# Substitutions in a helical minibinder directed at PurS

The starting design is a 92-residue minibinder that lays its first helix across loops and a helix of its target, the PurS subunit of phosphoribosylformylglycinamidine synthase from Bacteroidota. All structures and binding effects described here are computed, not measured.

Target sequence: MKFIAEINVMPLKALLDPQGKAVGMTMHNIGYTEVTNVRVGKHITMEIEAPSKNAALEKVNEACSKILSNPVMEGFEYTVKEIKG

Starting sequence: GRLSARDRATLRRLYERLVWARDEFRRLGMPEDEEKYREAAAYIEQILERGEVGDEAFRRLVDEYLALTESGEEVDQAEFAVRFAELAFERR

Here is the predicted structure of the unmutated complex.
């Protein structure tokens, strides 16, 4: 069975998001002074073959915690649904 | 003398966080932000190596951070990293 995972990885706090700070400073410098609290994360999609939805969820959770995020600095959330052709 | 194994581990994790931020700001070409985190990391490293640091304000913030983490209260790790960086920059 084939599944698609949709994953969001975000900095835990906007204050310690260097990429978000860099983007925010650039926006302010070019005139978007009304913009605050820019946060920059990653949206990741992947397809996975697994024998069940529970097995897919376990592998996706493992990938998020071990590979796709820095658990000290980032949080993650995801959805998994079956792909039927 | 005053650093338990738990406190040393806590400060080592804080150190790693400060170094991470230092390196990210360096890669982004933001030298003032890089300097803040470099200075804070240096203060934490000094405490880890020698058990103390000469700056009283910085030491008080370290003591507050350690007390909160020991009490079991939720500690905003990003907020404290920013506070350490700003204080180190002010005290340089």
């Amino acid at each position: 069975m084939k599944f698609i995972a949709e994953i969001n990885v975000m900095p835990l706090k906007a204050l310690l998001d260097p990429q978000g700070k860099a983007v925010g400073m650039t926006m302010h410098n070019i005139g978007y002074t009304e913009v605050t609290n820019v946060r920059v994360g990653k949206h990741i999609t992947m397809e996975i073959e697994a024998p069940s939805k529970n097995a897919a969820l376990e592998k996706v959770n493992e990938a998020c915690s071990k590979i796709l995020s820095n658990p000290v600095m980032e949080g993650f959330e995801y959805t998994v649904k079956e792909i039927k052709g | 003398g005053r650093l338990s194994a738990r406190d040393r581990a806590t400060l080592r994790r804080l150190y790693e966080r400060l170094v991470w931020a230092r390196d990210e700001f360096r890669r982004l070409g933001m030298p003032e932000d890089e300097e803040k985190y470099r200075e804070a990391a240096a203060y934490i490293e000094q405490i880890l190596e020698r058990g103390e640091v000469g700056d009283e304000a910085f030491r008080r913030l370290v003591d507050e951070y350690l007390a909160l983490t020991e009490s079991g209260e939720e500690v905003d790790q990003a907020e404290f990293a920013v506070r350490f960086a700003e204080l180190a920059f002010e005290r340089r």

Binder residues W20, E24, F25 and L28 surround target P18, while binder R17 and W20 rest on target M73. The binder's L28 and the loop residue M30 cover the target helix from Q19 to M25, and binder D33 forms a salt bridge with target K21. The binder's Y37 meets target L16, and its D76 and A78 meet target K13. Each variant is built from and compared with the best design so far, termed the reference.

## T69M

After T69M, the binder is predicted to bind about as before. Neither threonine nor methionine at this helix 3 position makes a lasting contact with the target, and the starting design remains the reference.

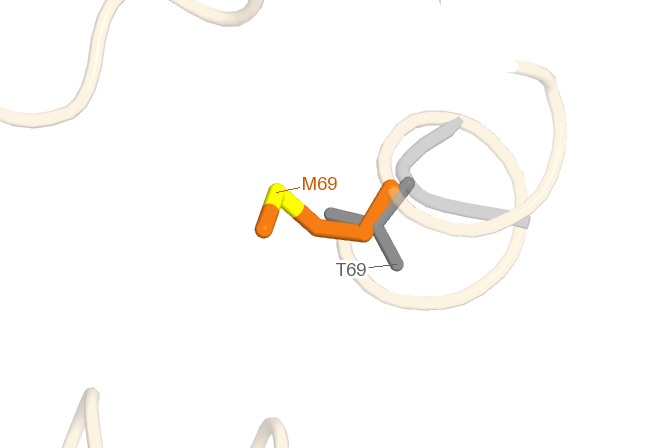
T69M, with the old binder laid onto the new pose, has no target residue near enough to draw; close-ups show old side chains in gray, new ones in orange and target residues in blue. Only one of the repeated predictions is pictured each time, with dashes for its possible hydrogen bonds; the text follows the consensus of the predictions, so the two can differ.

## V82E

Following V82E, the binder is expected to bind about as tightly as the reference, which is retained. The helix 4 valine only grazes target L15, whereas glutamate lies against target L16 and forms a salt bridge with target K21. Binder F25 also gains target L16, but binder L28 loses target A22, possibly offsetting these gains.

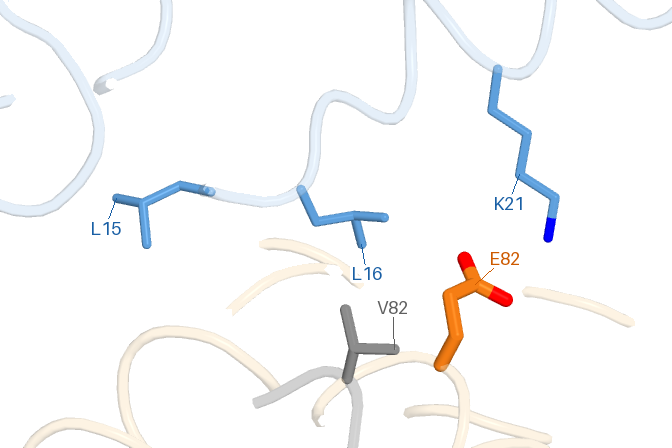
V82E with target L15, L16 and K21.

## L28P + D76L

For the modelled complex, L28P + D76L is an affinity-reducing change. In the reference, binder L28 covers target P18, Q19 and A22, and binder D76 touches target K13; the variant cannot be placed reliably. Proline may both shrink the nonpolar contact and distort helix 1, although neither substitution is tested alone.

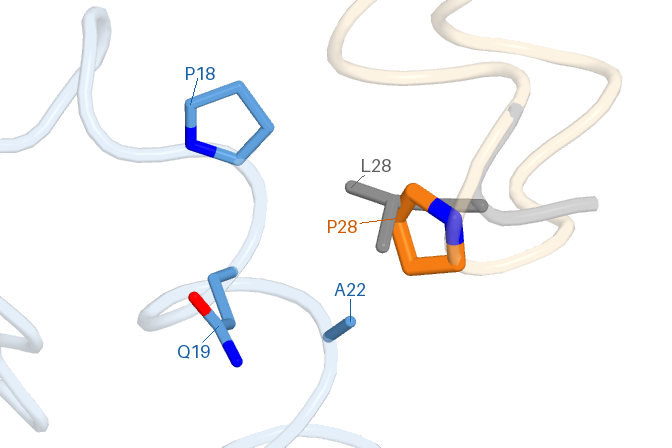
L28P with target P18, Q19 and A22.

## D33Q

Assuming the binder acquires D33Q, the complex is predicted to be less stable. Neutral glutamine cannot reproduce the salt bridge from helix 2 to target K21, and no dependable binding mode emerges. This suggests that the charge pair helps to position the binder.

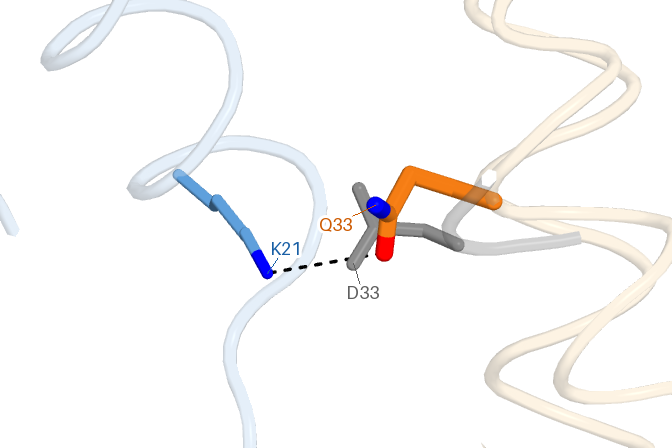
D33Q with target K21.

## D7N + R17I

Through D7N + R17I, predicted affinity rises, and this variant becomes the reference. Binder position 7 stays clear of the target, while position 17 trades arginine's contact with target M73 for isoleucine's with target L15 and V72. Binder F25 gains target L16, and binder V75 forms a backbone-to-backbone hydrogen bond with target A14. Isoleucine plausibly suits this nonpolar patch, though its effect is not separated from that of D7N.

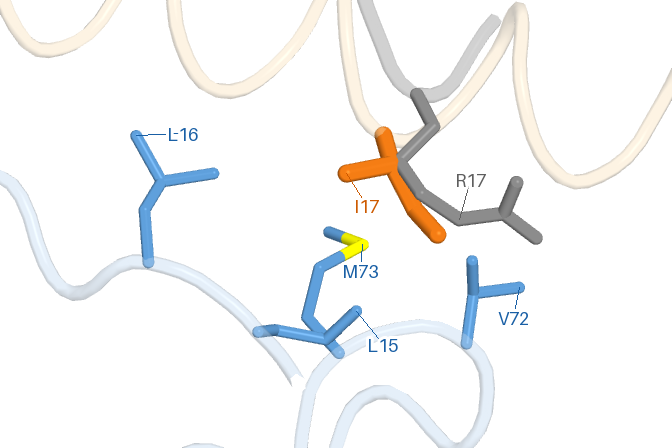
R17I with target L15, L16, V72 and M73.

## I17D + L28N + M30D + R59E

After I17D + L28N + M30D + R59E, the binder is predicted to bind more loosely. It also sits differently: its D17 moves to target P18 and Q19, its N28 hydrogen-bonds to target T26, its D30 only brushes target M25, and its E59 newly reaches target V72. Making three nonpolar contact residues polar probably undermines the original arrangement.

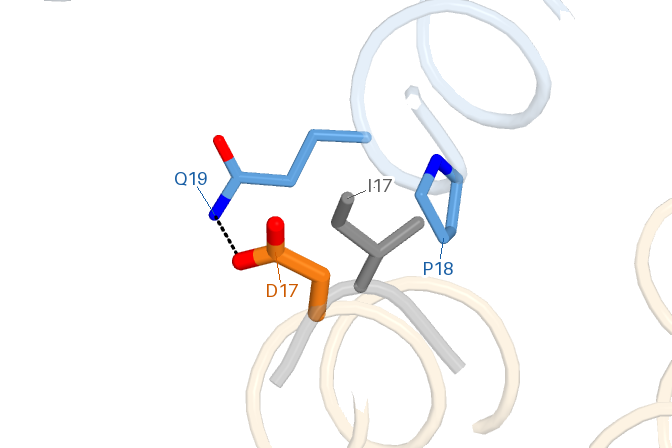
I17D with target P18 and Q19, the old binder laid onto the new pose.

## M30E

Following M30E, the binder is expected to bind far less tightly. Methionine lies across target K21, A22 and M25, whereas the variant has no well-defined placement. Despite the nearby lysine, this site appears to need nonpolar packing, and burying a carboxylate there would carry a desolvation cost.

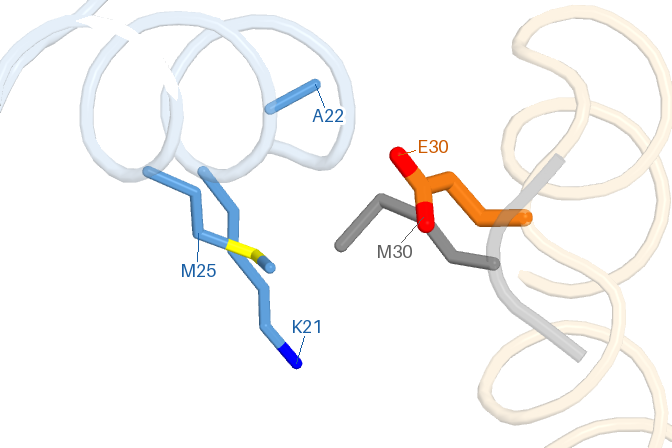
M30E with target K21, A22 and M25.

## E24Q + E86D

For the modelled complex, E24Q + E86D reduces affinity. Binder position 24 still touches target P18 and position 86 remains outside the interface, but the binder shifts. Its W20 gains target N70 and its A78 gains target K13 and L16, while its I17 loses target L15 and its A21 and F25 lose target L16. The lost packing may explain the decline, but the cause of the shift is unclear.

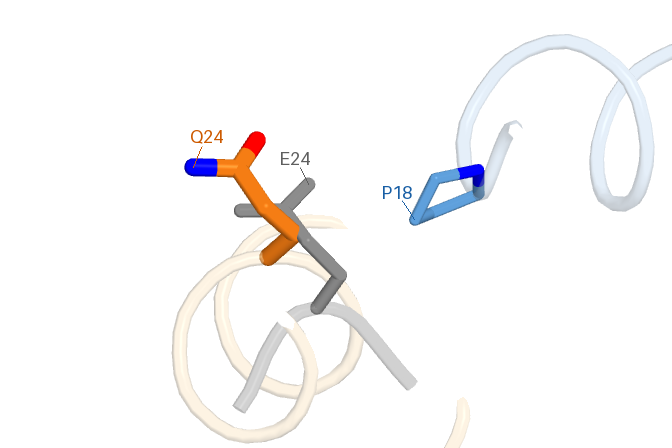
E24Q with target P18.

## E24D + L28R

Assuming the binder acquires E24D + L28R, the complex is predicted to be much less stable. Both original residues contact target P18, and no reliable orientation survives their replacement. Aspartate shortens one side chain, while arginine brings bulk and charge to the surface around target A22; either could be responsible.

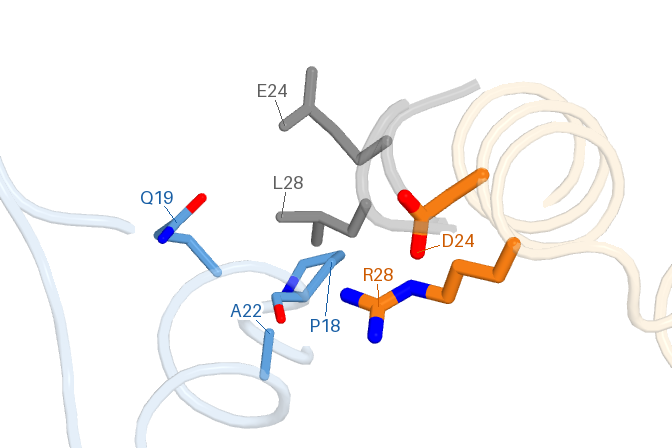
E24D + L28R with target P18, Q19 and A22, the variant laid onto the earlier design's pose.

## I17L + F25W

Through I17L + F25W, predicted affinity falls sharply, and the binding mode becomes uncertain. In the reference, binder I17 meets target L15 and V72, and binder F25 fits among target L16, P18 and K21. Both replacements remain hydrophobic, which points to shape: the larger indole, leucine's different branching, or both.

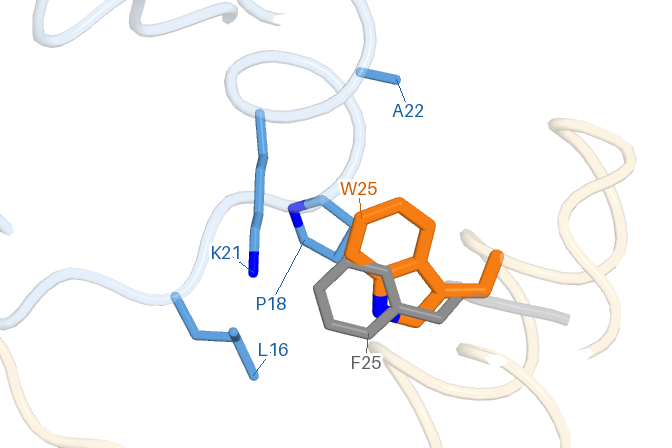
F25W with target L16, P18, K21 and A22.

## I47V + F89L

After I47V + F89L, the binder is predicted to bind more tightly, and both substitutions enter the reference. Neither binder position 47, in helix 2, nor 89, in a loop, engages the target before or after. The contacts therefore do not explain the gain.

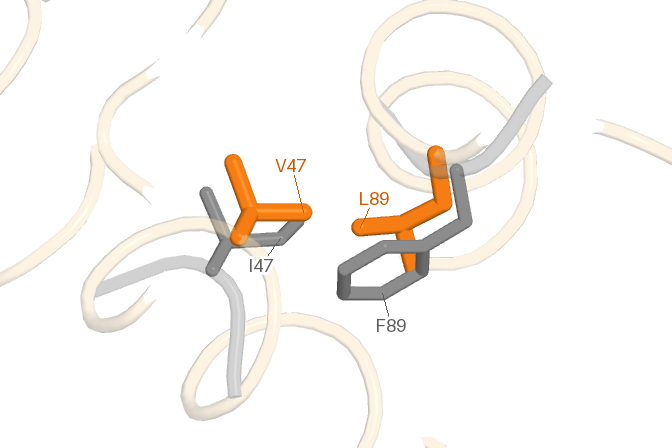
I47V + F89L, with no target residue near enough to draw.

## L28N + A85V

Following L28N + A85V, the binder is expected to bind much less tightly, with no trustworthy placement. Binder A85, in helix 4, lies outside the reference interface, whereas binder L28 covers target P18, Q19 and A22. Exchanging that leucine for a polar amide is the likelier cause, although A85V may contribute.

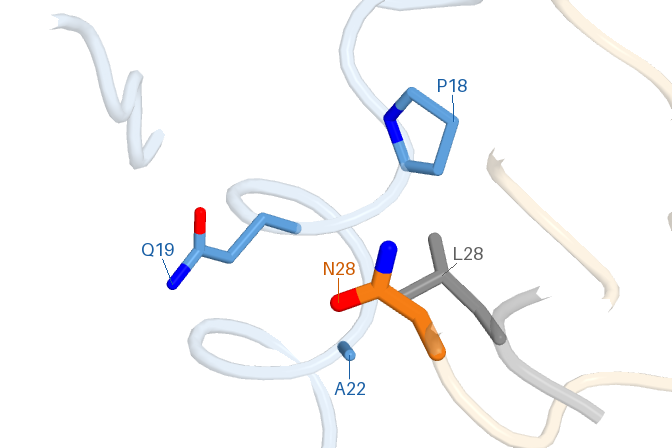
L28N with target P18, Q19 and A22.

## T69M in the updated reference

For the modelled complex, T69M is now an affinity-reducing change. Threonine grazes target A14, but methionine finds no steady partner and the binder shifts. Its I17 loses target L15 and gains M73, its F25 yields target L16 to its W20, and its V75 loses the hydrogen bond to target A14. Binder K36 also approaches target K21, a potentially repulsive pairing.

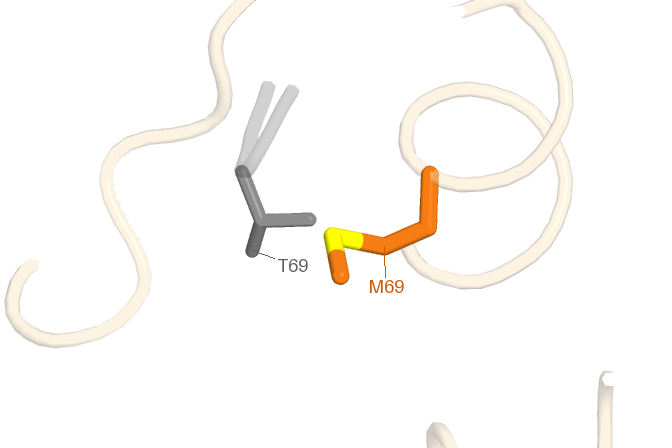
T69M, the old binder laid onto the new pose, with no target residue near enough to draw.

## E24Q + D33E + T69M + V82E

Assuming the binder acquires E24Q + D33E + T69M + V82E, the complex is predicted to be far less stable, and its geometry is unresolved. The substitutions alter both a contact with target P18 and the salt bridge to target K21. Glutamate at binder position 33 keeps the charge but may misplace it, although no single substitution can be blamed.

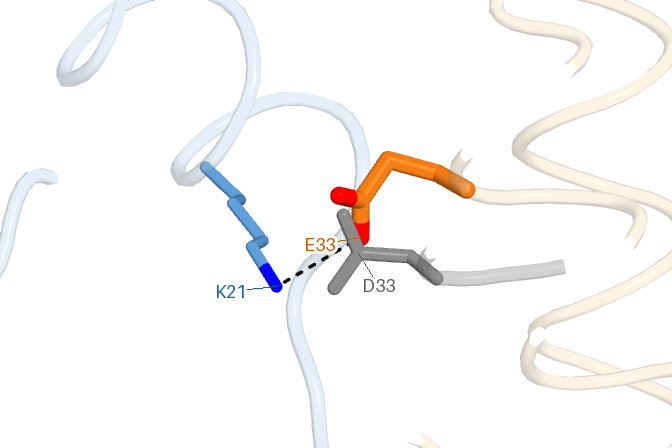
D33E with target K21.

## A21Q

Through A21Q, predicted affinity rises, giving a new reference. The helix 1 alanine scarcely reaches target L16, whereas glutamine hydrogen-bonds to that residue's backbone and rests on target P18. Its length and amide plausibly satisfy a polar backbone group amid nonpolar side chains. Elsewhere, binder R13 gains a hydrogen bond to the backbone of target V72, binder T69 settles on target A14, and binder E74 pairs with target R39. Binder M30 and Y37 lose target K21 and L16, respectively.

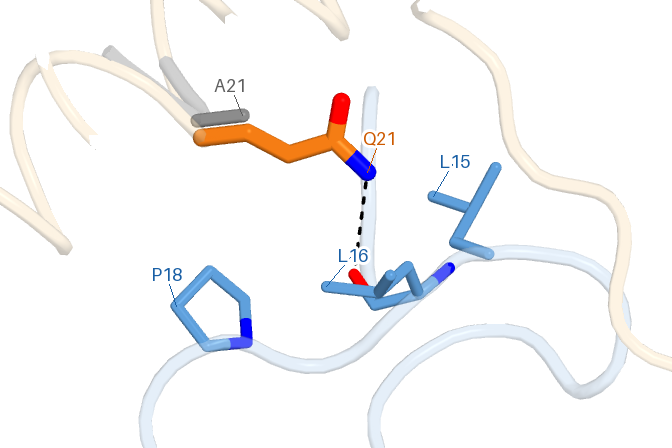
A21Q with target L15, L16 and P18.

## Q21V + F25W + R27A + L89F

After Q21V + F25W + R27A + L89F, the binder is predicted to bind far more loosely, and it cannot be positioned with confidence. Valine and alanine cannot make the side-chain hydrogen bonds from binder Q21 and R27 to target L16 and Q19, and tryptophan may crowd target P18. Binder position 89 also reverts, so the loss has several possible sources.

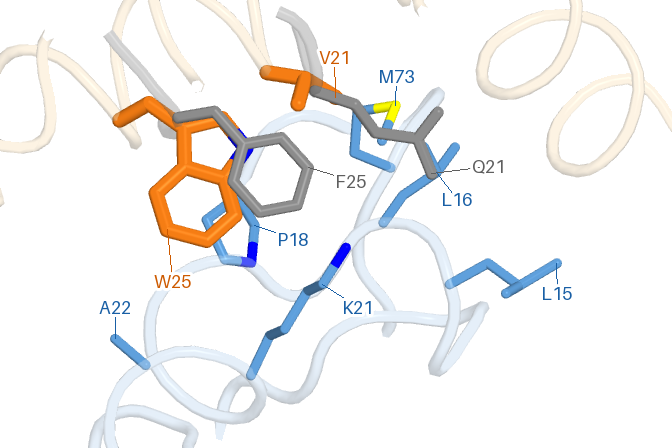
Q21V + F25W with target L15, L16, P18, K21, A22 and M73.

## E16L + Q21W

Following E16L + Q21W, the binder is expected to bind much less tightly, without a settled orientation. In the reference, binder E16 lies against target V72. Tryptophan at binder position 21 is probably too bulky to reproduce glutamine's hydrogen bond to target L16, although E16L may share responsibility.

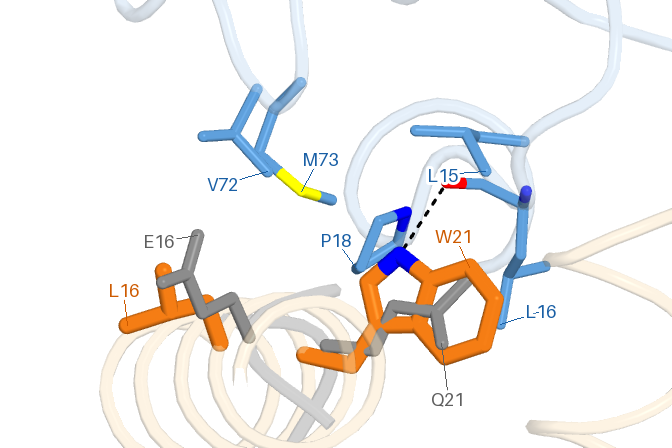
E16L + Q21W with target L15, L16, P18, V72 and M73.

## F25Y

For the modelled complex, F25Y reduces affinity. Tyrosine keeps target P18 and K21 but loses L16, and binder R13 loses its hydrogen bond to target V72. Since only a hydroxyl is added, the site appears to tolerate little extra size or polarity.

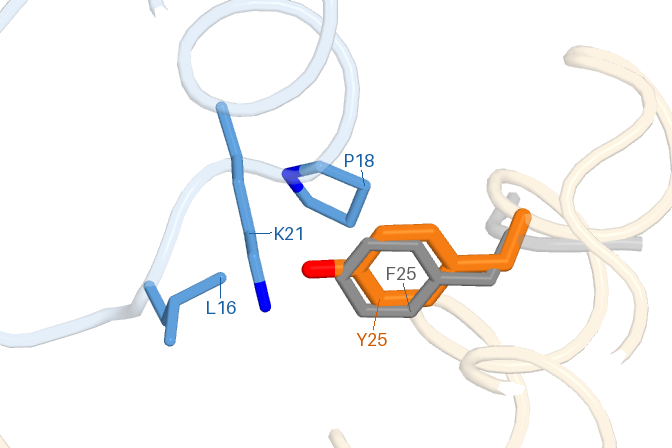
F25Y with target L16, P18 and K21.

## V19A + A40H + T69M + A78P

Assuming the binder acquires V19A + A40H + T69M + A78P, the complex is predicted to be more stable, and all four substitutions are kept. Of these binder positions, only 69 touches the target, resting on its A14 both before and after. Binder M30 regains target K21, binder E74 trades its salt bridge with target R39 for packing against target L15, and binder Q77 loses a hydrogen bond to the backbone of target L16. These exchanges do not clearly explain the gain, and T69M cannot be credited, being neutral or unfavorable alone in earlier references.

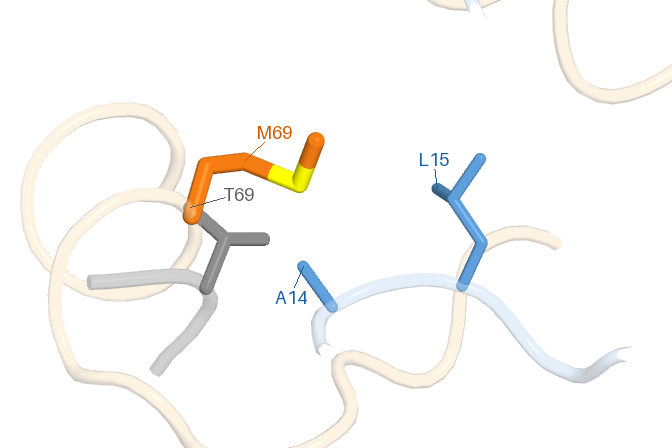
T69M with target A14 and L15.

## The resulting design and what the target favors

This last variant is the best overall and is predicted to bind far better than the starting design. It carries D7N + R17I + V19A + A21Q + A40H + I47V + T69M + A78P + F89L.

Final sequence: GRLSARNRATLRRLYEILAWQRDEFRRLGMPEDEEKYREHAAYIEQVLERGEVGDEAFRRLVDEYLALMESGEEVDQPEFAVRFAELALERR

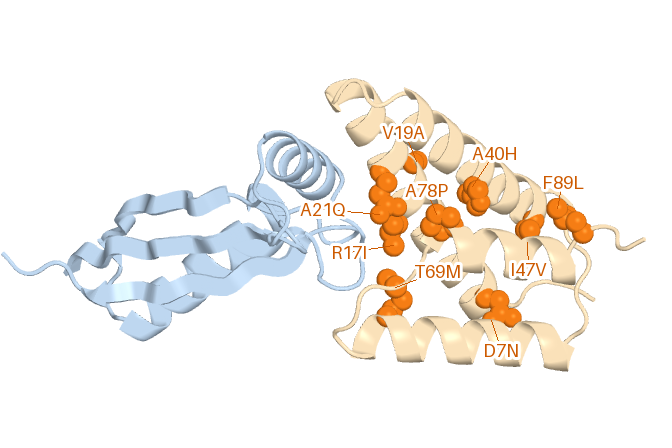
The final complex, with the target in pale blue, the binder in pale orange and side chains that differ from the start as orange spheres.

The predictions favor a closely fitted, largely nonpolar face centered on target P18. On the binder, this means isoleucine at 17 against target L15, tryptophan at 20 across target L15, P18 and M73, phenylalanine at 25, and leucine at 28 with methionine at 30 along the target helix.

Polar groups are favored where they have specific partners: binder Q21 for the backbone of target L16, and binder D33 for target K21. The final model also links binder R27 to target Q19, and binder V75 and Q77 to the backbone of target A14, although these contacts are not tested individually.

Single substitutions argue against a negative charge at binder position 30, a neutral amide at 33 and a ring hydroxyl at 25. Combined substitutions suggest, less directly, avoiding proline or polar residues at 28, tryptophan at 25, valine or tryptophan at 21, and replacement of the glutamate at 24.